# Reading a nanobody interface on a DUF427 protein, substitution by substitution

A tryptophan sits on a strand of the target, a DUF427 domain-containing protein from Alcanivoracaceae, offering a broad aromatic face to a binder. The surrounding site mixes histidines, tyrosines and leucines with polar residues and exposed backbone. The binder is a nanobody (VHH), numbered sequentially along its chain rather than by an antibody scheme. Every structure and outcome here is computed, and none is measured in an assay.

Target sequence, possibly one domain of the protein: MKAIWRGQVIAQSNQTIVLGGHHYFPRATVDERFLVKTSLSGQHRLAGPLYYFDLHSPDGGTLANGAWHAPEAPGELAILADHIAFEASVQVTS

Starting nanobody: QVKLEESGGGLVQAGRSLRLSCAASEHTDGISLMGWFRQAPGKERESVAVIKWDGSKTSYADSVKGRFTISRDNAKKTLYLQMNSLKPEDTAVYYCAALYQSSWTFSSWGQGTQVTVSS

The two are predicted to dock like this:
Amino acid sequence: MKAIWRGQVIAQSNQTIVLGGHHYFPRATVDERFLVKTSLSGQHRLAGPLYYFDLHSPDGGTLANGAWHAPEAPGELAILADHIAFEASVQVTS
Amino acid sequence: QVKLEESGGGLVQAGRSLRLSCAASEHTDGISLMGWFRQAPGKERESVAVIKWDGSKTSYADSVKGRFTISRDNAKKTLYLQMNSLKPEDTAVYYCAALYQSSWTFSSWGQGTQVTVSS
């Protein structure tokens, strides 16, 4: 799987987790140059807090809250703790 | 599912201000976040500003920081976007949206209000 944003591959893995229609990429496979931490969190009923990143391209493009992770996900969802998902404007393809 | 209705859009000259409103009616239980998004012609919809339902935290797109302010009136269940120092690049349809705790992404959307900024 590849995550493509603004014509750039920002993550690539053959070991993504598919949940709720989203591909969760192992964080180690994500190009951290594109990720900017925010102070924003949402709450998911099953996964607990979702923490958001902005996406910043080295070429100056930005996408507010373009990625998230669930580092405190409990129980069966704990596998997501080291994974990142992307919002719909990031193209995910094989 | 929450019903969201935007208002306050219009035609405005660059450098002027607008205030958008979003009335949230019924079924607001379980909302975690609310936000304003915008979509210009031929572009993908983008997040502009997001606020926690309790009002404790906000997030802004870099292109609007210092110019736009998101706020919430708890009693009226109304979300606001104060847009100051408007630029032609801010021209878009503005959408109000809600994220439920049962969802991974924003899942409830208003119909949108047009903001047009002329030079």

In the starting model, the binder's CDR1 lies against target L40, G42, Q43 and Y52, while CDR2 meets target L40 and N65. CDR3 reaches target Q43, R45, W68 and a cluster of aromatic and aliphatic side chains. Each variant is compared with the parent, the best design up to that point. Substitutions always refer to the binder.

## 1. S59E

S59E is predicted to diminish binding sharply. In the parent, this CDR2 serine rests against target L40 and hydrogen-bonds to target N65. With glutamate, the binder cannot be placed reliably. A longer, charged side chain probably suits neither the leucine neighbor nor the reach of that bond.

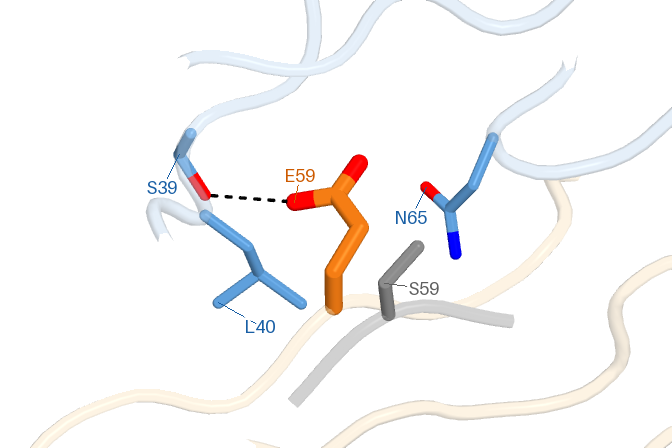
S59E near target S39, L40 and N65, with the old side chain in gray, the new one in orange and target residues in blue. The close-ups each come from a single predicted structure, whose polar contacts are dashed; the text goes by what most predictions agree on, which may be fewer bonds.

## 2. L99K

With L99K, predicted affinity rises. The CDR3 leucine only grazes target Y52, whereas lysine hydrogen-bonds to the backbone of target Q43. Its flexible chain ends in a donor suited to a backbone carbonyl, so the gain plausibly comes from trading a marginal contact for a directed one. This variant becomes the parent.

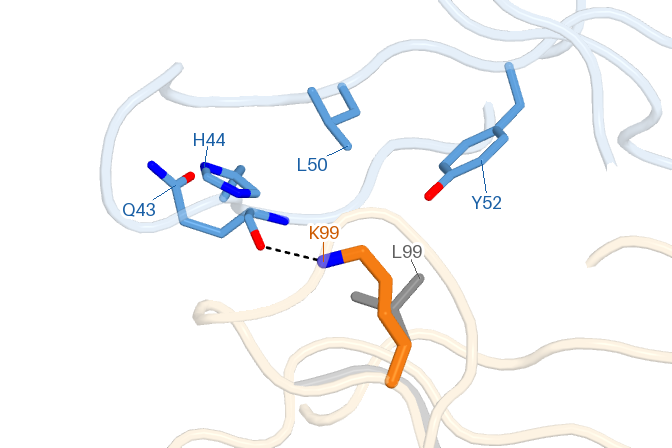
L99K with target Q43, H44, L50 and Y52.

## 3. W104E

W104E is a poorer predicted binder. The parent's CDR3 tryptophan nestles among target L19, H22, Y24, H44, A47, L50 and L80. Glutamate makes only a hydrogen bond to the backbone of target G20, and the binder adopts a different pose. A broad ring system appears to fill this largely nonpolar and aromatic pocket in a way that glutamate cannot.

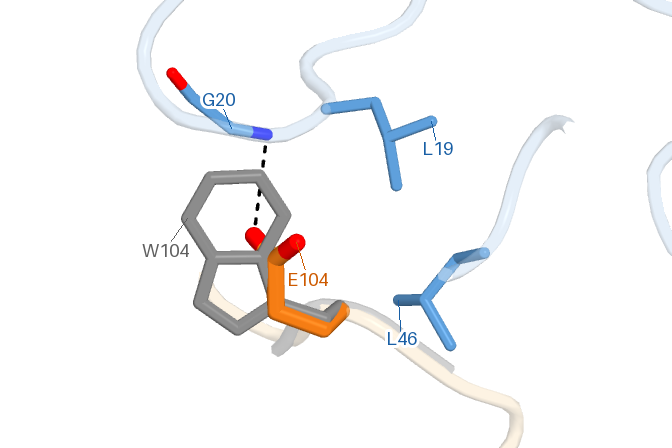
W104E near target L19, G20 and L46, with the old binder laid onto the new pose.

## 4. Q101W+S102D+S103N

Q101W+S102D+S103N comes out behind in the prediction. Among these CDR3 residues, W101 keeps glutamine's contacts with target Q43 and R45, including a backbone-to-backbone hydrogen bond to R45. D102 turns a faint contact into a salt bridge with that arginine, and N103, like serine, only brushes target H44. Binder S32 stops packing against target Q43. No single substitution can be blamed, but a new salt bridge clearly does not guarantee a gain.

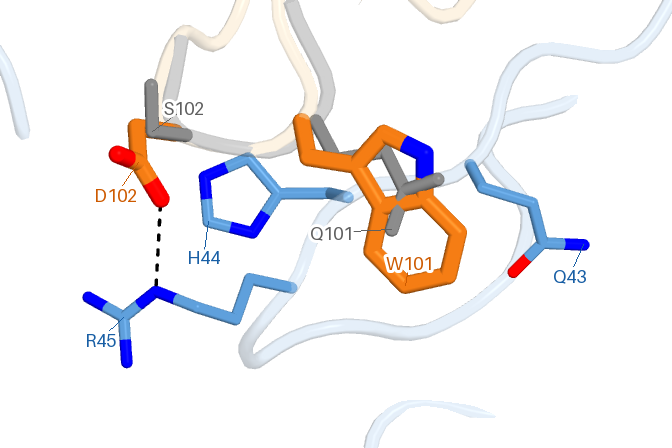
Q101W and S102D with target Q43, H44 and R45.

## 5. S102D

S102D alone is a much poorer predicted binder. This time aspartate forms no salt bridge, and merely skirts target H44 and R45 as serine does. Binder W104 gains contact with target W68, while binder S59 loses its hydrogen bond to target N65. These distant changes suggest a subtle shift in how the binder sits, though they do not fully explain so large a loss.

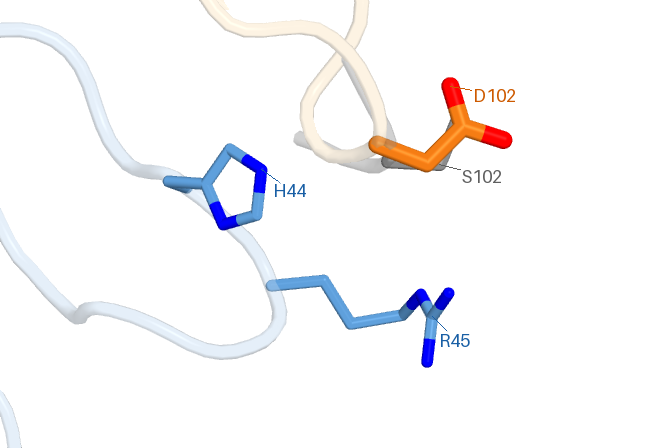
S102D beside target H44 and R45.

## 6. Y100T

Predicted affinity falls with Y100T. Both side chains at this CDR3 position make only slight contact with target Q43. Elsewhere, binder W104 gains a backbone hydrogen bond to target Y52 and contact with target W68. In the framework, binder E44 leaves target S89, and binder D62 moves away from the like charge of target D54. Several of these changes look favorable, so the contacts do not explain the outcome. Tyrosine may help shape the loop.

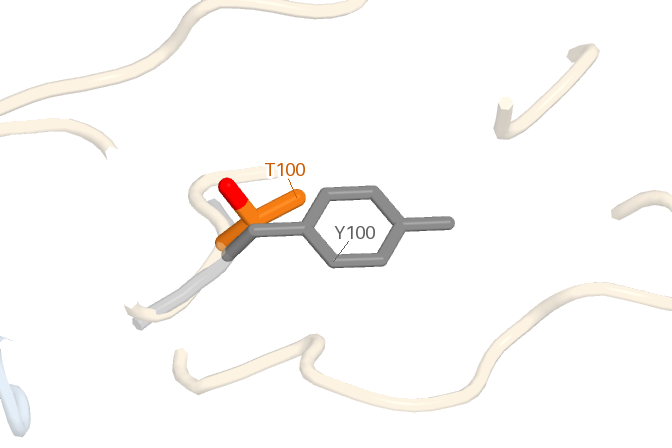
Y100T, with no target residue close enough to be drawn.

## 7. L33M+S59N+W104Y

L33M+S59N+W104Y comes out far behind in the prediction. In the parent, binder L33 lies against target G42 and Y52, binder S59 meets target L40 and N65, and binder W104 fills the pocket. The variant has no dependable placement. Each replacement keeps the broad chemical class but changes size or shape, and their effects cannot be separated.

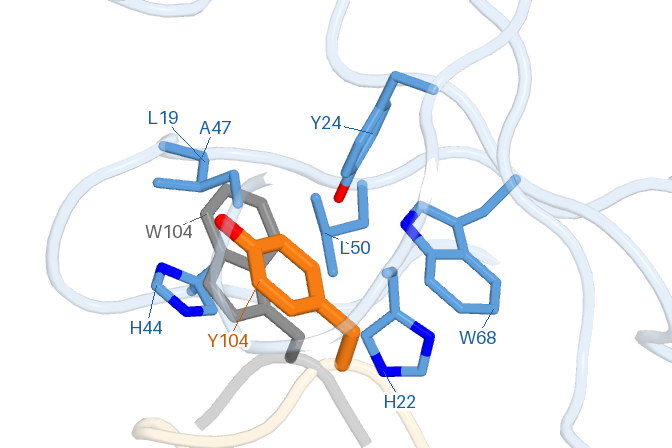
W104Y among target L19, H22, Y24, H44, A47, L50 and W68.

## 8. S32G

S32G is predicted to diminish binding greatly. The CDR1 serine touches target Q43 and hydrogen-bonds to its backbone, whereas the glycine variant settles into no clear pose. Glycine removes the hydroxyl and loosens the main chain, and either could undermine this close polar contact.

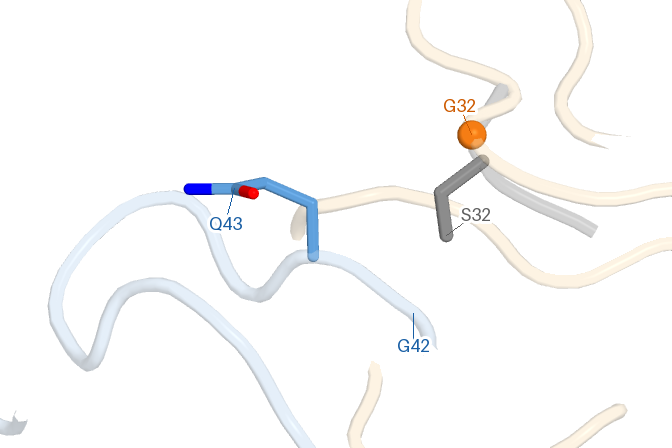
S32G beside target G42 and Q43.

## 9. T105L

T105L sends predicted affinity steeply down. The CDR3 threonine sits against target W68, and with leucine the complex becomes uncertain. Leucine might seem a natural partner for an aromatic ring, but it is longer and branches farther from the backbone. The space probably calls for something more compact.

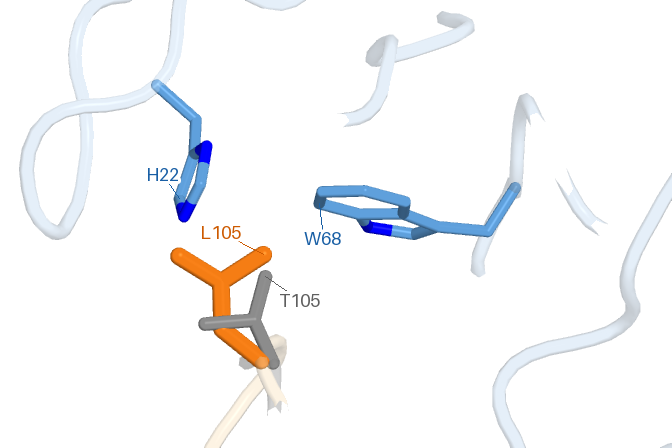
T105L near target H22 and W68, with the variant laid onto the earlier design's pose.

## 10. S32A+S102R+T105L

S32A+S102R+T105L is a far poorer predicted binder. Alanine removes the hydroxyl beside target Q43, arginine puts a positive charge near target R45, and leucine again replaces the threonine against target W68. No reliable pose emerges. Since T105L has this effect alone, the variant says little about the other two substitutions.

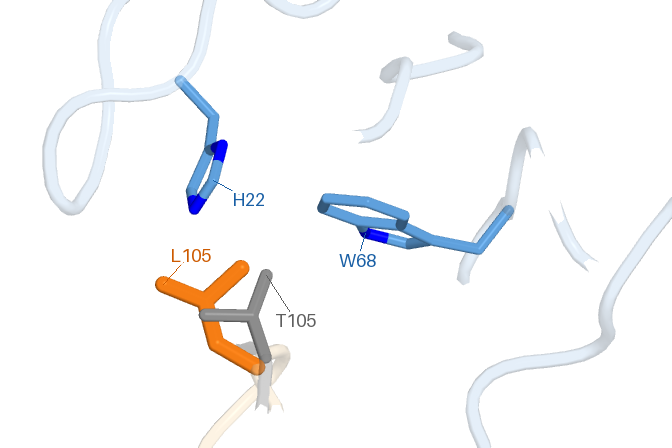
T105L and target H22 and W68, shown with the variant laid onto the earlier design's pose.

## 11. S103I

With S103I, predicted affinity falls a long way. Serine has just a glancing contact with target H44, yet the isoleucine variant cannot be positioned with confidence. That slight contact does not explain the loss. A bulky, nonpolar residue may disturb the stretch of CDR3 that presents binder W104.

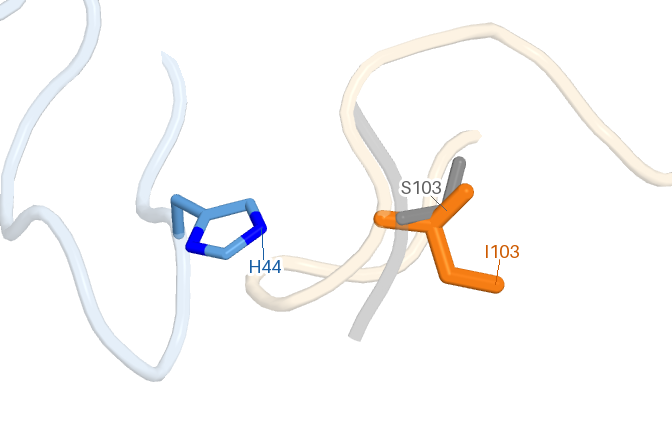
S103I near target H44, with the variant laid onto the earlier design's pose.

## 12. W104L

W104L lands far behind the parent in the prediction. Tryptophan spans the pocket that includes target L19, H22, Y24 and H44, while leucine yields no trustworthy complex. Together with W104E, this suggests that the pocket needs a large, flat side chain and that hydrophobicity alone is not enough.

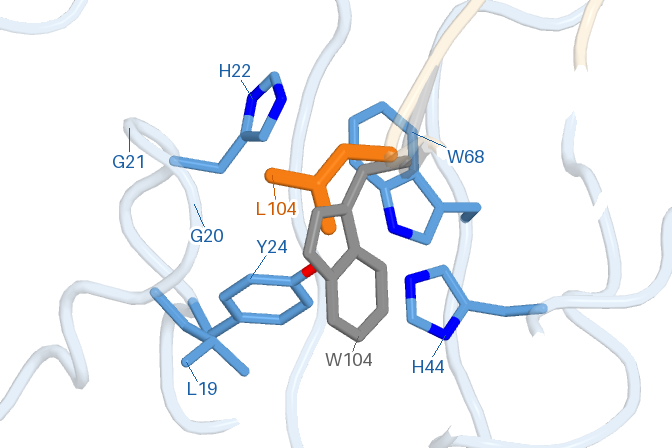
W104L among target L19, G20, G21, H22, Y24, H44 and W68, with the variant laid onto the earlier design's pose.

## 13. L33I

L33I is predicted to diminish binding severely. The CDR1 leucine fits against target G42 and Y52, but its isomer leaves the pose unresolved. Isoleucine has the same volume and branches next to the backbone. Shape therefore seems to matter here, where the target's glycine allows a close approach.

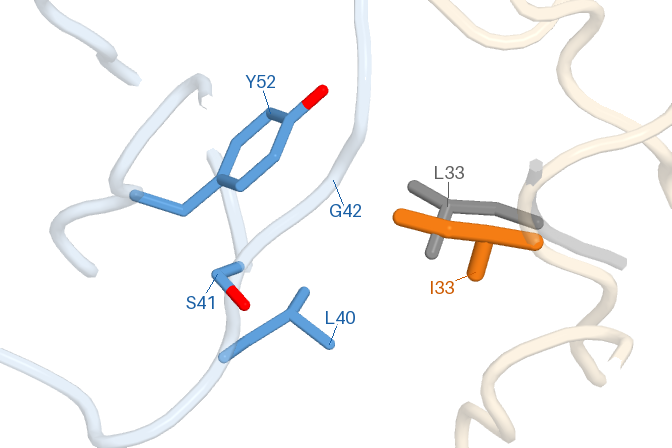
L33I with target L40, S41, G42 and Y52.

## 14. V50F+K57D+S103D

V50F+K57D+S103D comes out about level in the prediction. In CDR2, phenylalanine keeps valine's contact with target L40 and extends to target A64 and N65. D57 lightly touches target S39, as lysine does, and also L40, while D103 in CDR3 still only brushes target H44.

Binder L33 gains contact with target L40, and binder S47 hydrogen-bonds to the backbone of target A64, but binder E44 leaves target S89. The added contacts bring no net benefit, perhaps because gains and costs cancel. The parent still carries only L99K.

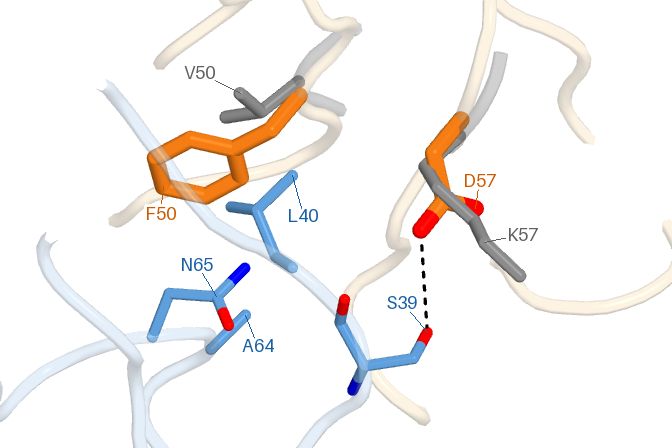
V50F and K57D with target S39, L40, A64 and N65.

## 15. W53H

W53H is a better predicted binder. Neither tryptophan nor histidine at this CDR2 position touches the target consistently, so the contacts offer no explanation. The smaller, more polar ring might favor a useful loop conformation. W53H joins L99K in the new parent.

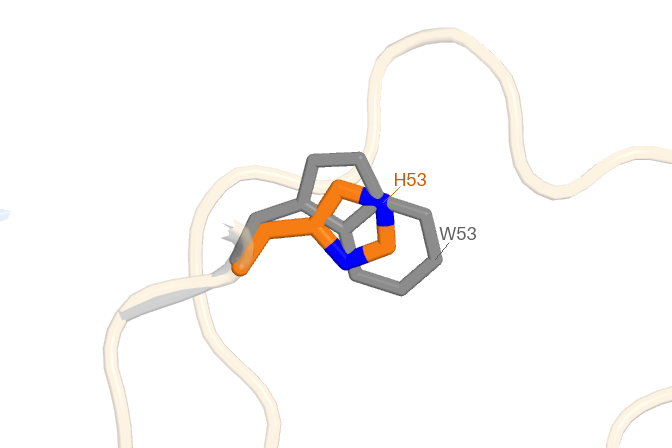
W53H, which has no target residue near enough to be drawn.

## 16. S59V

Predicted affinity drops heavily with S59V. The parent's serine still meets target L40 and hydrogen-bonds to target N65, whereas the valine variant finds no convincing pose. Valine could suit a leucine neighbor, but its side chain cannot form that bond. Along with S59E, this points to a need for a residue that is both small and polar.

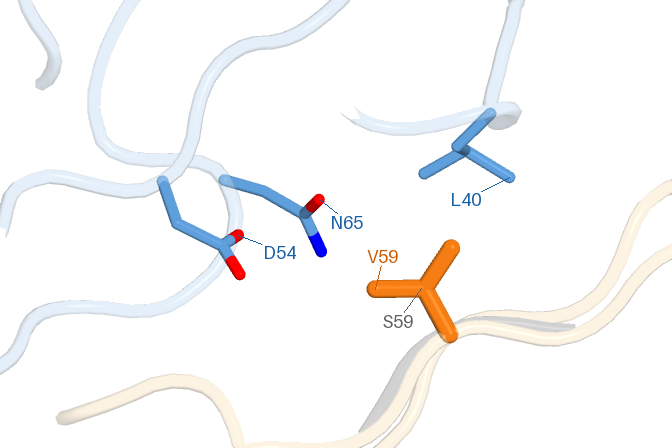
S59V near target L40, D54 and N65, with the variant laid onto the earlier design's pose.

## 17. K52N+Q101E+T105V

K52N+Q101E+T105V is predicted to boost binding. In CDR2, asparagine gives up lysine's hydrogen bond to target S41 and keeps only a light touch. In CDR3, E101 retains the contact with target Q43 and the backbone-to-backbone bond with target R45, and V105 rests against target W68 as threonine does. Binder E44 loses contact with target S89.

Valine keeps threonine's compact, branched shape while offering the ring a fully nonpolar surface. Glutamate may complement the nearby arginine, although no salt bridge appears. Both ideas are inferences, since no variant isolates these substitutions. All three pass into the new parent.

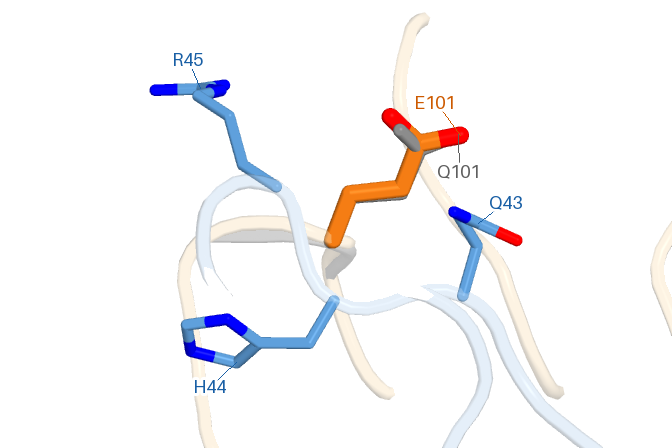
Q101E with target Q43, H44 and R45.

## 18. V50L+N52A+S103Y

V50L+N52A+S103Y is a much poorer predicted binder. L50 in the binder keeps valine's contact with target L40 and adds target N65. Binder A52 grazes target L40 as well as S41, binder Y103 remains marginal at target H44, and binder E101 gains contact with target R45. These modest additions do not account for the loss. Bulk at position 103 would echo S103I, but the other substitutions could be responsible.

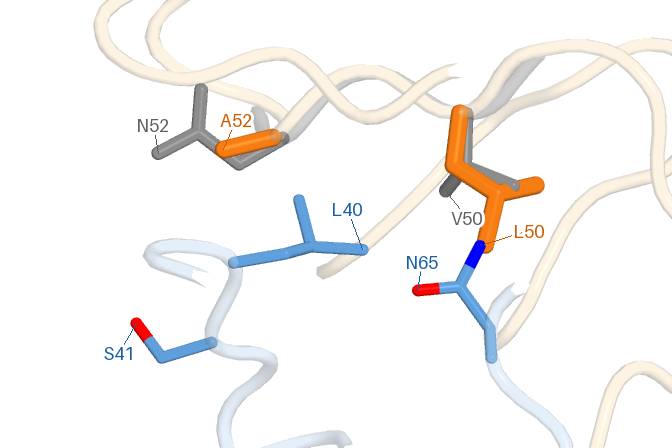
V50L and N52A with target L40, S41 and N65.

## 19. S59V

On the updated parent, S59V again comes out far behind in the prediction. This time a pose is available. Valine keeps serine's contact with target L40 and adds target T38, and binder W104 gains target W68, but the hydrogen bond to target N65 is gone. The extra packing apparently cannot replace that polar contact, and the parent keeps serine.

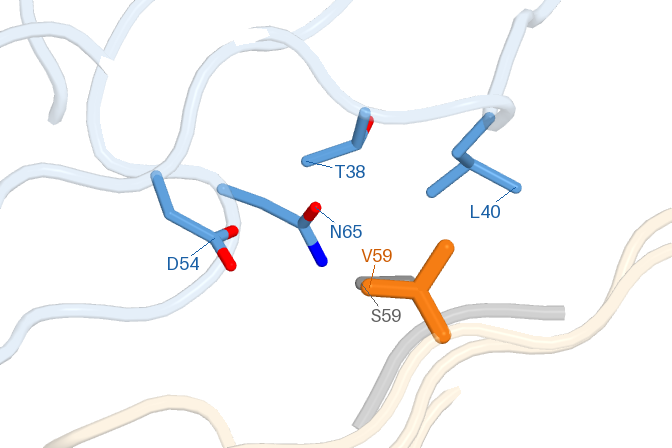
S59V with target T38, L40, D54 and N65.

## The resulting design

The best design is variant 17, which carries K52N+W53H+L99K+Q101E+T105V relative to the start. It is a far better predicted binder than the starting nanobody, and its interface is modelled with confidence.

Its sequence: QVKLEESGGGLVQAGRSLRLSCAASEHTDGISLMGWFRQAPGKERESVAVINHDGSKTSYADSVKGRFTISRDNAKKTLYLQMNSLKPEDTAVYYCAAKYESSWVFSSWGQGTQVTVSS

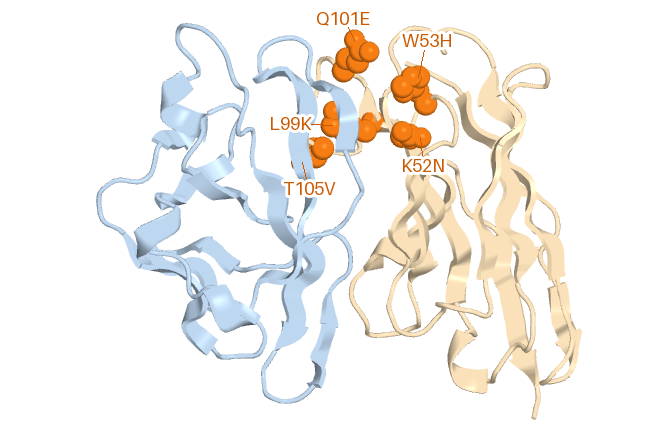
The whole final complex, with the target in pale blue, the binder in pale orange and the side chains that differ from the start as orange spheres.

## What this target wants from a binder

The predictions favor a large aromatic anchor, tryptophan at binder position 104, in the pocket formed by target L19, H22, Y24, H44, A47 and L50. Next to it, they favor a compact, branched residue at 105, valine or threonine, against target W68. Leucine at binder position 33 appears to supply the shape needed over target G42 and Y52.

They also favor well-placed hydrogen bonds. Binder S32 and K99 engage the backbone of target Q43, and the small hydroxyl side chain of binder S59 reaches target N65 beside L40. Position 101 bonds to target R45 through its backbone, a link that persists with glutamine, tryptophan or glutamate. Away from the main contacts, the predictions prefer histidine to tryptophan at 53, tyrosine to threonine at 100, and the original serines at 102 and 103.

The changes to avoid, on these predictions, are leucine or glutamate at 104, leucine at 105, isoleucine at 33 or 103, glycine at 32, glutamate or valine at 59, and aspartate at 102. Extra contacts alone are a poor guide, since the favored designs keep the anchor and the hydrogen bonds to target Q43, R45 and N65 in place together.